Side-Chain Substitutions in an Antibody Fv Modelled Against a Putative DNA-Binding Protein

The starting design was an antibody Fv that rested, through loops of both chains, against a putative DNA-binding protein from the TACK group. None of the designs was made or assayed, and all structures and binding effects are predictions.

Target sequence: MLEVQPPISRFFPFPQSNRAPIYLEPAELEALRLVDLEGLSQEDAGERMKVSRGTVWRLLQSARKKVVQALTEGRPIFINP

Starting design: VH: EVQLVESGGGLVQPGGSLRLSCAASGFTINLYYMHWVRQAPGKGLEWVAGIYRFQSYTYYADSVKGRFTISADTSKNTAYLQMNSLRAEDTAVYYCARRSRGPEGTLAYWGQGTLVTVSS VL: DIQMTQSPSSLSASVGDRVTITCRASQFEEYAVYAWYQQKPGKAPKLLIYGASKLQSGVPSRFSGSGSGTDFTLTISSLQPEDFATYYCQQYYINLYTFGQGTKVEIK

The two are predicted to dock like this:
């Protein structure tokens, strides 16, 4: 179960270098929020998300790569409508 | 290793109902977008429906809206397609597919398919 | 209402031939992404190319994709016996997948 709906579905860079979107999944965003914004351990984030710590780790690896890719390639981030 | 196994296909009369199942292993179904894609005999691929159980999001092709319902049971790690008011044009092999976690949202993993035949 | 149209619908070719398949979207969609799939008889589709031009892991380098806007191309640089199959282009845009009608590649 999700604790928080993402408040922003799409994020556009300015200027936009590449129009190809990067799809960031809500589960990836939630892992980022709990660990990187709220400062929870991966174990505590896993308890909140009702998944294993290993699952949180995998979501974070994917999510962090996507965010950095969007920033470095000037691509929009799409979080599902 | 990711595996998807469809079941529940068969012969059904027009106006009838059928429920397809997609049993998943090697991953947690509620954390991925799951889709049904069908292929009529001798024809191309047609996307039918999708679900993202983590957010309870569902999506349908216009051709099936109001007649088909996609769902998922996380305790059984299984996705379902409830098909009602079936028509002859719904005759197809129905594939279950999982969206890649990658940034482009492609369908990287597929099951073997299950045949649905709608005939008098 | 997006339609994906492939050309040709079928072709015959010999082992070693260069094969080119094209795909056209009926309208430009600024944030759409594109992929190519291979399907052999009785089997599920297999992803070959994603993001219009990126090679999926495990796919031989003789496959390549290109294109932008509404026009996309799949190229097989030197056709092998295992490449005789039907190929589909696919657009993804905001929860919707649209496939082309397919191109059947047959042995000459």
């Amino acid at each position: 179960m999700l604790e928080v709906q993402p408040p922003i579905s799409r994020f556009f860079p300015f200027p936009q270098s590449n129009r190809a979107p990067i799809y960031l999944e809500p589960a990836e965003l939630e892992a980022l929020r709990l660990v990187d914004l709220e400062g929870l351990s991966q174990e505590d984030a896993g308890e909140r998300m009702k998944v294993s710590r290993g699952t949180v780790w995998r979501l974070l690896q994917s999510a962090r790569k996507k965010v950095v890719q969007a920033l470095t390639e000037g691509r929009p981030i799409f979080i599902n409508p | 290793e990711v595996q998807l196994v469809e079941s529940g296909g068969g012969l059904v009369q027009p106006g009838g109902s059928l429920r397809l199942s997609c049993a998943a292993s090697g991953f947690t179904i509620n954390l991925y977008y799951m889709h049904w894609v069908r292929q009529a005999p001798g024809k191309g691929l047609e996307w039918v429906a999708g679900i993202y159980r983590f957010q309870s999001y569902t999506y349908y092709a216009d051709s099936v809206k109001g007649r088909f319902t996609i769902s998922a049971d996380t305790s059984k790690n299984t996705a379902y397609l409830q098909m009602n008011s079936l028509r002859a044009e719904d005759t197809a092999v129905y594939y279950c597919a999982r969206r890649s976690r990658g940034p482009e949202g492609t369908l990287a993993y597929w099951g073997q398919g299950t045949l649905v035949t709608v005939s008098s | 209402d997006i339609q994906m149209t492939q050309s040709p619908s079928s072709l015959s070719a010999s082992v070693g031939d260069r094969v080119t398949i094209t795909c056209r979207a009926s309208q430009f969609e600024e944030y759409a992404v594109y992929a190519w799939y291979q399907q052999k008889p009785g089997k599920a589709p297999k992803l070959l190319i994603y993001g219009a031009s990126k090679l999926q892991s495990g796919v031989p380098s003789r496959f390549s994709g290109s294109g932008s806007g509404t026009d996309f191309t799949l190229t097989i640089s030197s056709l092998q016996p295992e490449d005789f199959a039907t190929y589909y282009c696919q657009q993804y845009y905001i929860n919707l997948y649209t496939f082309g009608q397919g191109t059947k590649v047959e042995i000459k």

Binder residues carry the prefix H: (heavy) or L: (light) and are numbered sequentially along each chain; unprefixed residues belong to the target. CDR-H3 lay along the strand containing Ile22 and Tyr23, with salt bridges to Glu25 and Arg75. CDR-H2 covered the helix around Pro26 and Ala27, while L:Tyr31 of CDR-L1 sat among Phe12, Arg19, Pro21, Pro76 and Phe78. Each variant was built on, and compared with, the best design so far, termed the incumbent.

(1) The first substitution was H:proline 103 to tryptophan. The proline had rested on Ile22 and shared a main-chain hydrogen bond with Tyr23. The variant ranked far lower and was discarded. It could not be placed reliably on the target, perhaps because an indole was too bulky for this close backbone pairing.

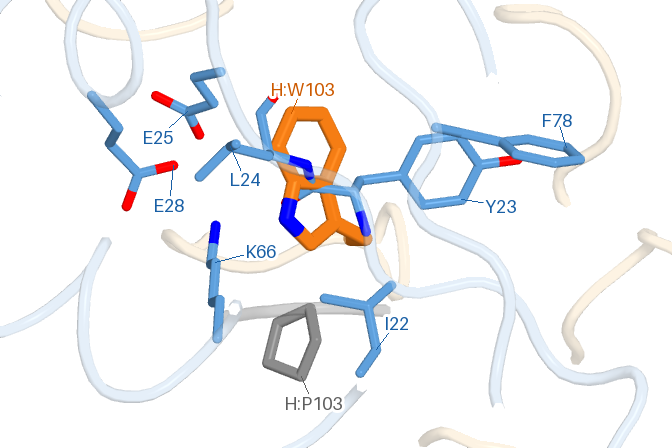
H:proline 103 to tryptophan, overlaid on the earlier pose near Ile22 and Tyr23, with the old side chain gray, the new one orange and target residues blue. In every panel, a dashed line is a polar contact in that particular model; only those that persist from model to model count as bonds in the text.

(2) Changing H:glutamate 104 to tyrosine replaced the salt-bridge partner of Arg75. The predicted effect was strongly negative. No dependable pose emerged, so loss of the charge pair in this setting was only a possible cause.

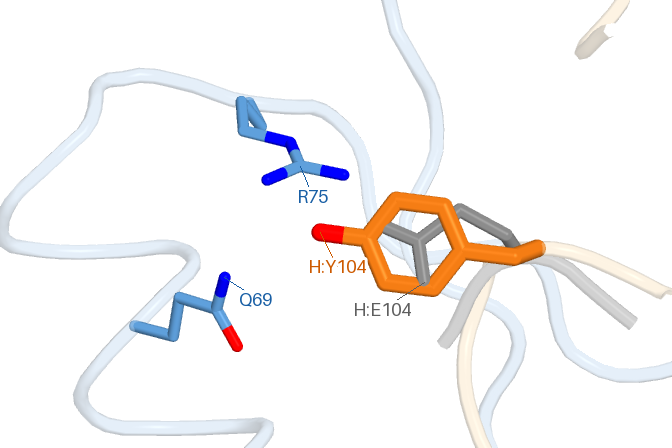
H:glutamate 104 to tyrosine, overlaid on the earlier pose beside Gln69 and Arg75.

(3) In CDR-H1, H:asparagine 30 to methionine altered a residue with no persistent target contact. This variant was superior by the score and became the incumbent. The methionine grazed Met49 and Val51, suggesting that a flexible nonpolar side chain extended the interface toward them.

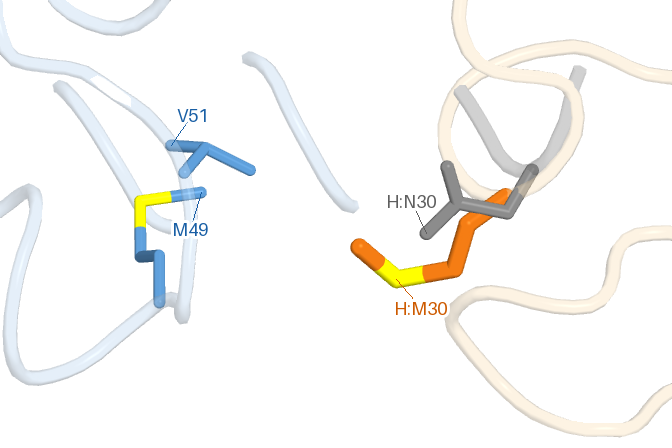
H:asparagine 30 to methionine, with Met49 and Val51.

(4) The substitution L:tyrosine 93 to histidine fell in CDR-L3, where the tyrosine had brushed Arg10 and Tyr23. The ranking was essentially unchanged, and the incumbent stayed. Histidine made no lasting contact, which implied that those glancing interactions mattered little.

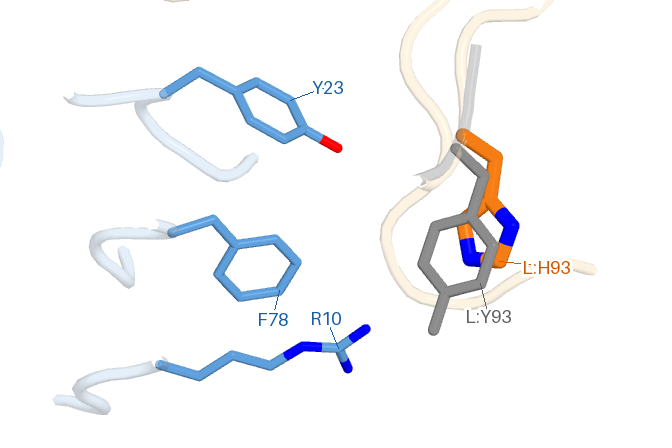
L:tyrosine 93 to histidine, with Arg10, Tyr23 and Phe78.

(5) With H:proline 103 to serine, a small polar residue replaced one that lay against Ile22 and Lys66 and paired with the Tyr23 backbone. The change was computed to be highly unfavorable. Serine lost steady contact with the target, although L:Tyr92 gained a hydrogen bond to the Pro81 backbone. The proline ring had probably supplied both nonpolar surface and a restrained loop shape.

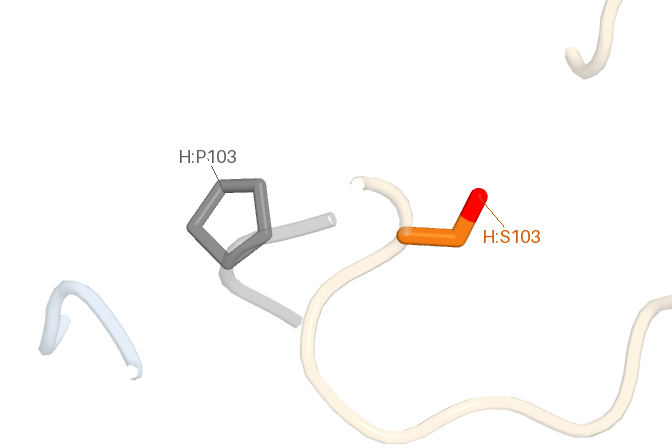
H:proline 103 to serine, with the earlier binder overlaid on the new pose.

(6) Next came H:arginine 101 to glutamine. The arginine had contacted Glu25 and Glu28, forming a salt bridge with the former, and its backbone bonded to Lys66. The variant ranked lower. Glutamine kept only the backbone bond, and neighboring contacts shifted; leaving the acidic patch without a positive partner was a plausible cost.

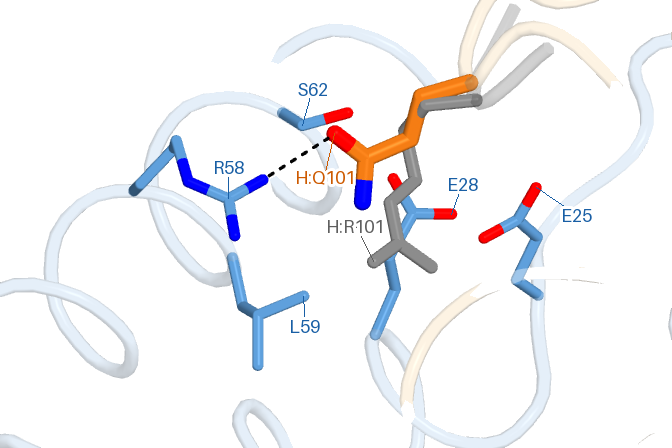
H:arginine 101 to glutamine, with Glu25, Glu28 and Ser62.

(7) The substitution L:glutamate 30 to isoleucine removed a side chain that lay against Arg19 and paired with its charge. It was expected to hurt binding. Isoleucine touched Asn18 instead, while L:Tyr31 parted from Arg19 and L:Val33 from Pro21, so the glutamate may have helped position the whole loop.

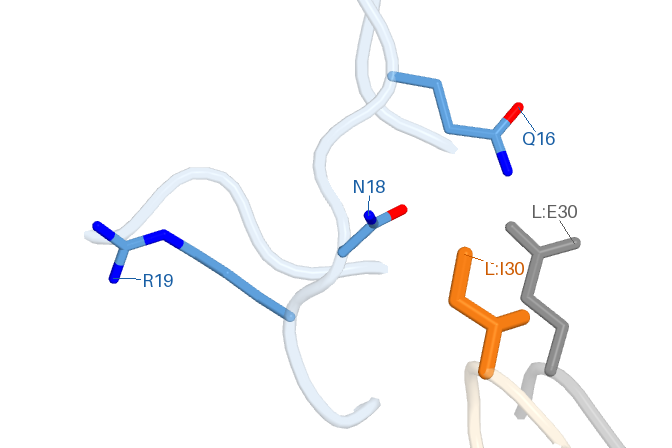
L:glutamate 30 to isoleucine, with Gln16, Asn18 and Arg19.

(8) Changing H:glycine 102 to tyrosine added a ring where the glycine had only skimmed Tyr23 and Lys66. The result was inferior by the score. Tyrosine reached Lys65, H:Arg101 paired with Glu28, and H:Glu104 engaged Tyr23, but H:Pro103 lost its packing and its main-chain bond. The added bulk apparently pushed the loop into a less suitable arrangement.

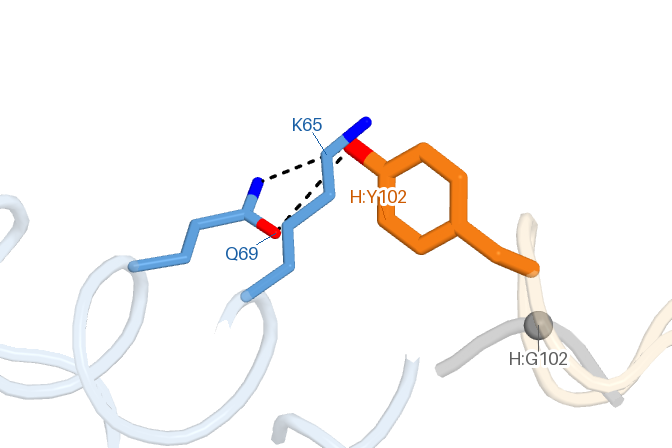
H:glycine 102 to tyrosine, with Lys65 and Gln69.

(9) This variant combined H:serine 100 to proline, H:arginine 101 to methionine and H:proline 103 to serine. The original serine had grazed Glu25, the arginine had engaged Glu25, Glu28 and Lys66, and the proline had met Ile22, Tyr23 and Lys66. The combination ranked far lower and gave no trustworthy pose. H:Ser103 alone had been very unfavorable and might have sufficed, but the individual shares could not be separated.

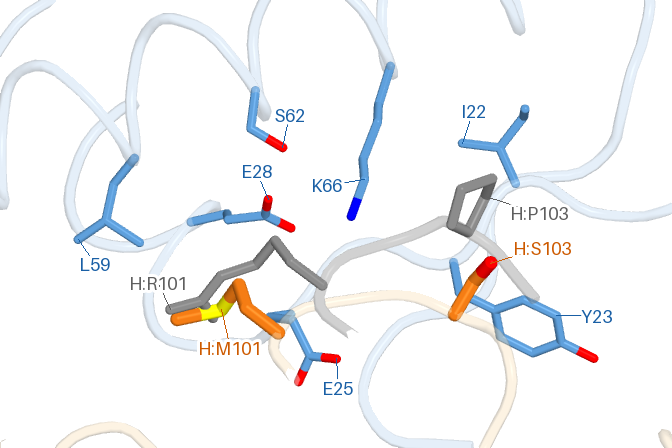
H:arginine 101 to methionine and H:proline 103 to serine, with Ile22, Tyr23, Glu25 and Lys66.

(10) The light chain received L:tyrosine 31 to phenylalanine, L:valine 33 to alanine and L:lysine 54 to tyrosine. The original tyrosine had occupied the patch around Phe12 and Phe78, the valine had touched Pro21, and the lysine had sat near the like-charged Arg75. Together they were computed to be unfavorable. L:Phe31 kept the nonpolar contacts but lost Arg19, L:Ala33 fell short of Pro21, and L:Tyr54 scarcely reached Arg75. Lost packing may have outweighed any relief of repulsion.

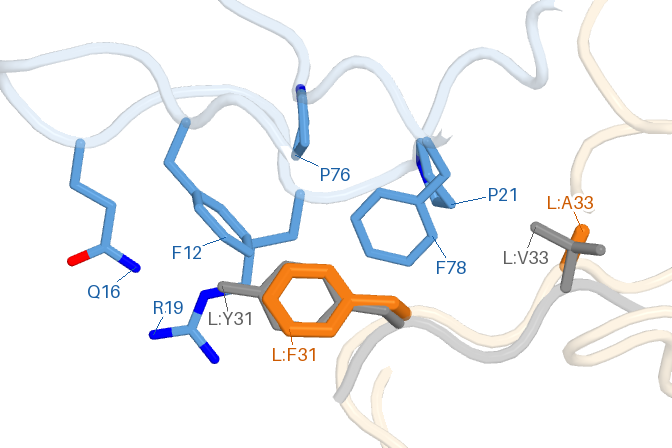
L:tyrosine 31 to phenylalanine and L:valine 33 to alanine, with Phe12, Arg19, Pro21 and Phe78.

(11) In CDR-H2, H:arginine 53 to tyrosine changed a residue that had no stable target partner. The predicted effect was neutral, and the substitution was not retained. Tyrosine likewise found no partner, consistent with a position outside the interface.

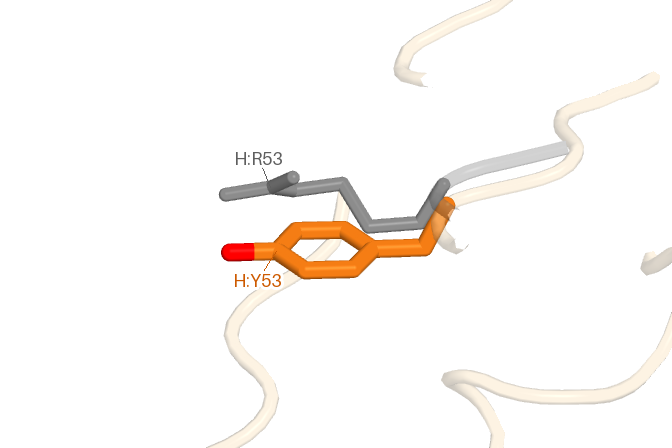
H:arginine 53 to tyrosine, with no target residue near enough to be drawn.

(12) The substitution H:glycine 105 to proline involved a CDR-H3 residue that had made no sustained contact. The variant ranked higher and replaced the incumbent. The new ring lay against Tyr23, although H:Pro103 no longer touched Lys66. Proline packs well on aromatic rings and restricts the backbone, and either property may have contributed.

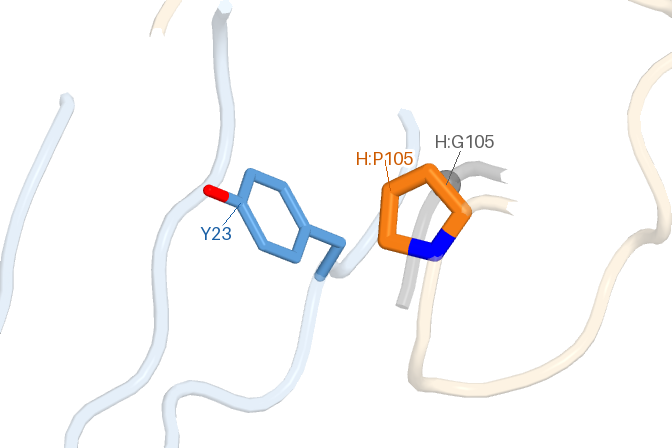
H:glycine 105 to proline, with Tyr23.

(13) Changing H:arginine 101 to glycine deleted a side chain that now touched Glu25, Glu28 and Ser62 and formed a salt bridge with Glu25. The variant ranked about level with the incumbent, which was kept. The backbone bond to Lys66 survived, and H:Arg99 took over the salt bridge. This compensation, not seen with glutamine, could explain why glycine was tolerated, although the two were tried on different incumbents.

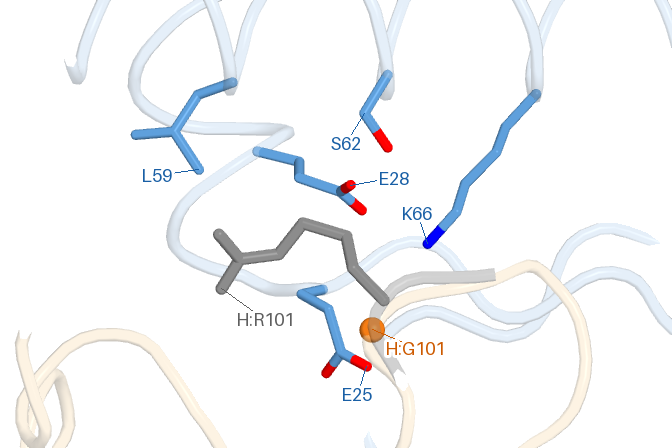
H:arginine 101 to glycine, with Glu25, Glu28, Ser62 and Lys66.

(14) Another combination joined H:glutamine 55 to threonine, H:arginine 101 to glycine and H:glutamate 104 to tyrosine. The glutamine had touched Leu2 and Pro26, while the arginine and glutamate had paired with Glu25 and Arg75, respectively. The predicted effect was positive, and all three entered the incumbent. H:Thr55 contacted Pro26 and Pro81, H:Gly101 kept the Lys66 bond, and H:Tyr104 hydrogen-bonded to Arg75, which was no longer close to L:Lys54. H:Tyr33 gained bonds to the backbone of Asn80 and Pro81, and H:Tyr59 to that of Pro81. These adjustments may have produced the gain, but no single substitution could be credited. The contrast with variant 2 suggested that H:Tyr104 depended on its surroundings.

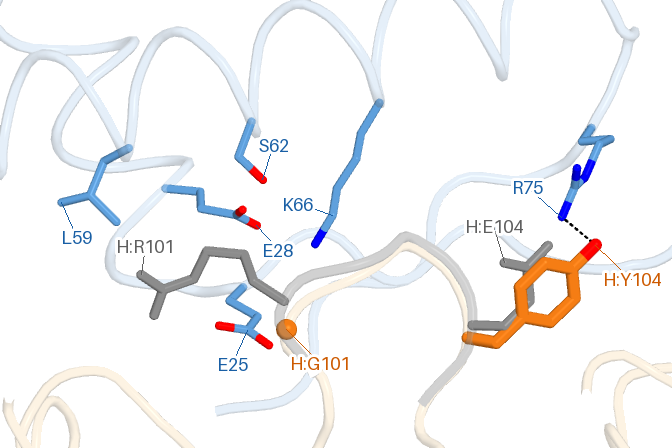
H:arginine 101 to glycine and H:glutamate 104 to tyrosine, with Glu25, Lys66 and Arg75.

(15) The substitution H:tyrosine 33 to asparagine shortened a residue that leaned on Glu25 and bonded to the Asn80 and Pro81 backbone. It was inferior by the score. Asparagine hydrogen-bonded to Glu25 but lost those backbone bonds, and H:Thr55 left Pro81. The reach of tyrosine seemed necessary to span both sites.

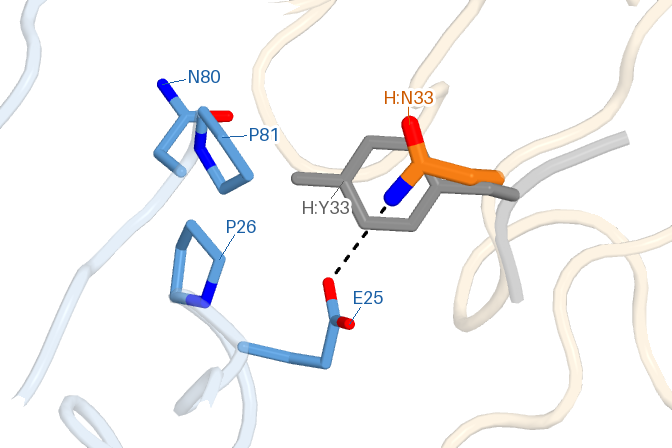
H:tyrosine 33 to asparagine, with Glu25, Asn80 and Pro81.

(16) H:proline 103 to serine was then applied to the current incumbent, in which the proline still met Ile22 and the Tyr23 backbone. The variant ranked lower and was set aside. Serine preserved both interactions and added a hydrogen bond to Gln69, so the contacts did not explain the decline; lost rigidity was one possibility.

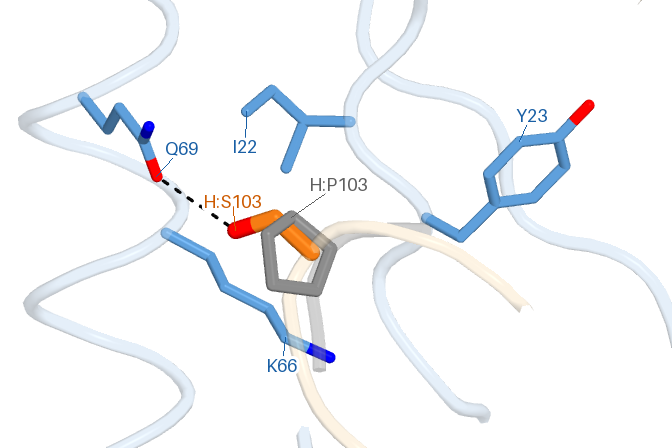
H:proline 103 to serine, with Ile22, Tyr23 and Gln69.

The best design overall was variant 14, which carried H:Met30, H:Thr55, H:Gly101, H:Tyr104 and H:Pro105 with an unchanged light chain. It ranked far higher than the starting design, and its interface was predicted with moderate confidence.

Final design: VH: EVQLVESGGGLVQPGGSLRLSCAASGFTIMLYYMHWVRQAPGKGLEWVAGIYRFTSYTYYADSVKGRFTISADTSKNTAYLQMNSLRAEDTAVYYCARRSGGPYPTLAYWGQGTLVTVSS VL: DIQMTQSPSSLSASVGDRVTITCRASQFEEYAVYAWYQQKPGKAPKLLIYGASKLQSGVPSRFSGSGSGTDFTLTISSLQPEDFATYYCQQYYINLYTFGQGTKVEIK

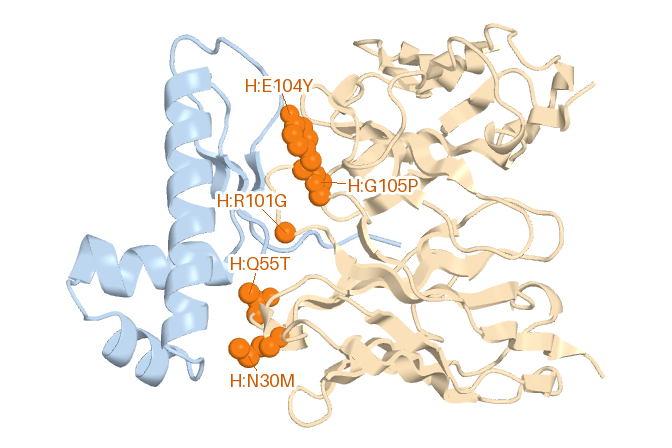
The final complex, with the target pale blue, the binder pale orange and the side chains that differ from the start as orange spheres.

The predictions favored a compact, restrained CDR-H3 along the Ile22–Tyr23 strand, with H:Pro103 pairing with its backbone, H:Pro105 against the aromatic ring and H:Gly102 left small. They also favored a positive partner for Glu25, either H:Arg101 or H:Arg99, the long hydrogen-bonding side chain of H:Tyr33, and nonpolar H:Met30. In the light chain, the preferred designs kept acidic L:Glu30 beside Arg19, with L:Tyr31 and L:Val33 on the largely nonpolar patch around Pro21. Aromatic H:Tyr52 and H:Phe54 covered the Pro26 helix but were never varied. The changes to avoid, by these predictions, were replacing H:Pro103, enlarging H:Gly102, shortening H:Tyr33 and making L:Glu30 nonpolar. H:Tyr104 was strongly disfavored alone in the starting design and was accepted only alongside the other heavy-chain substitutions.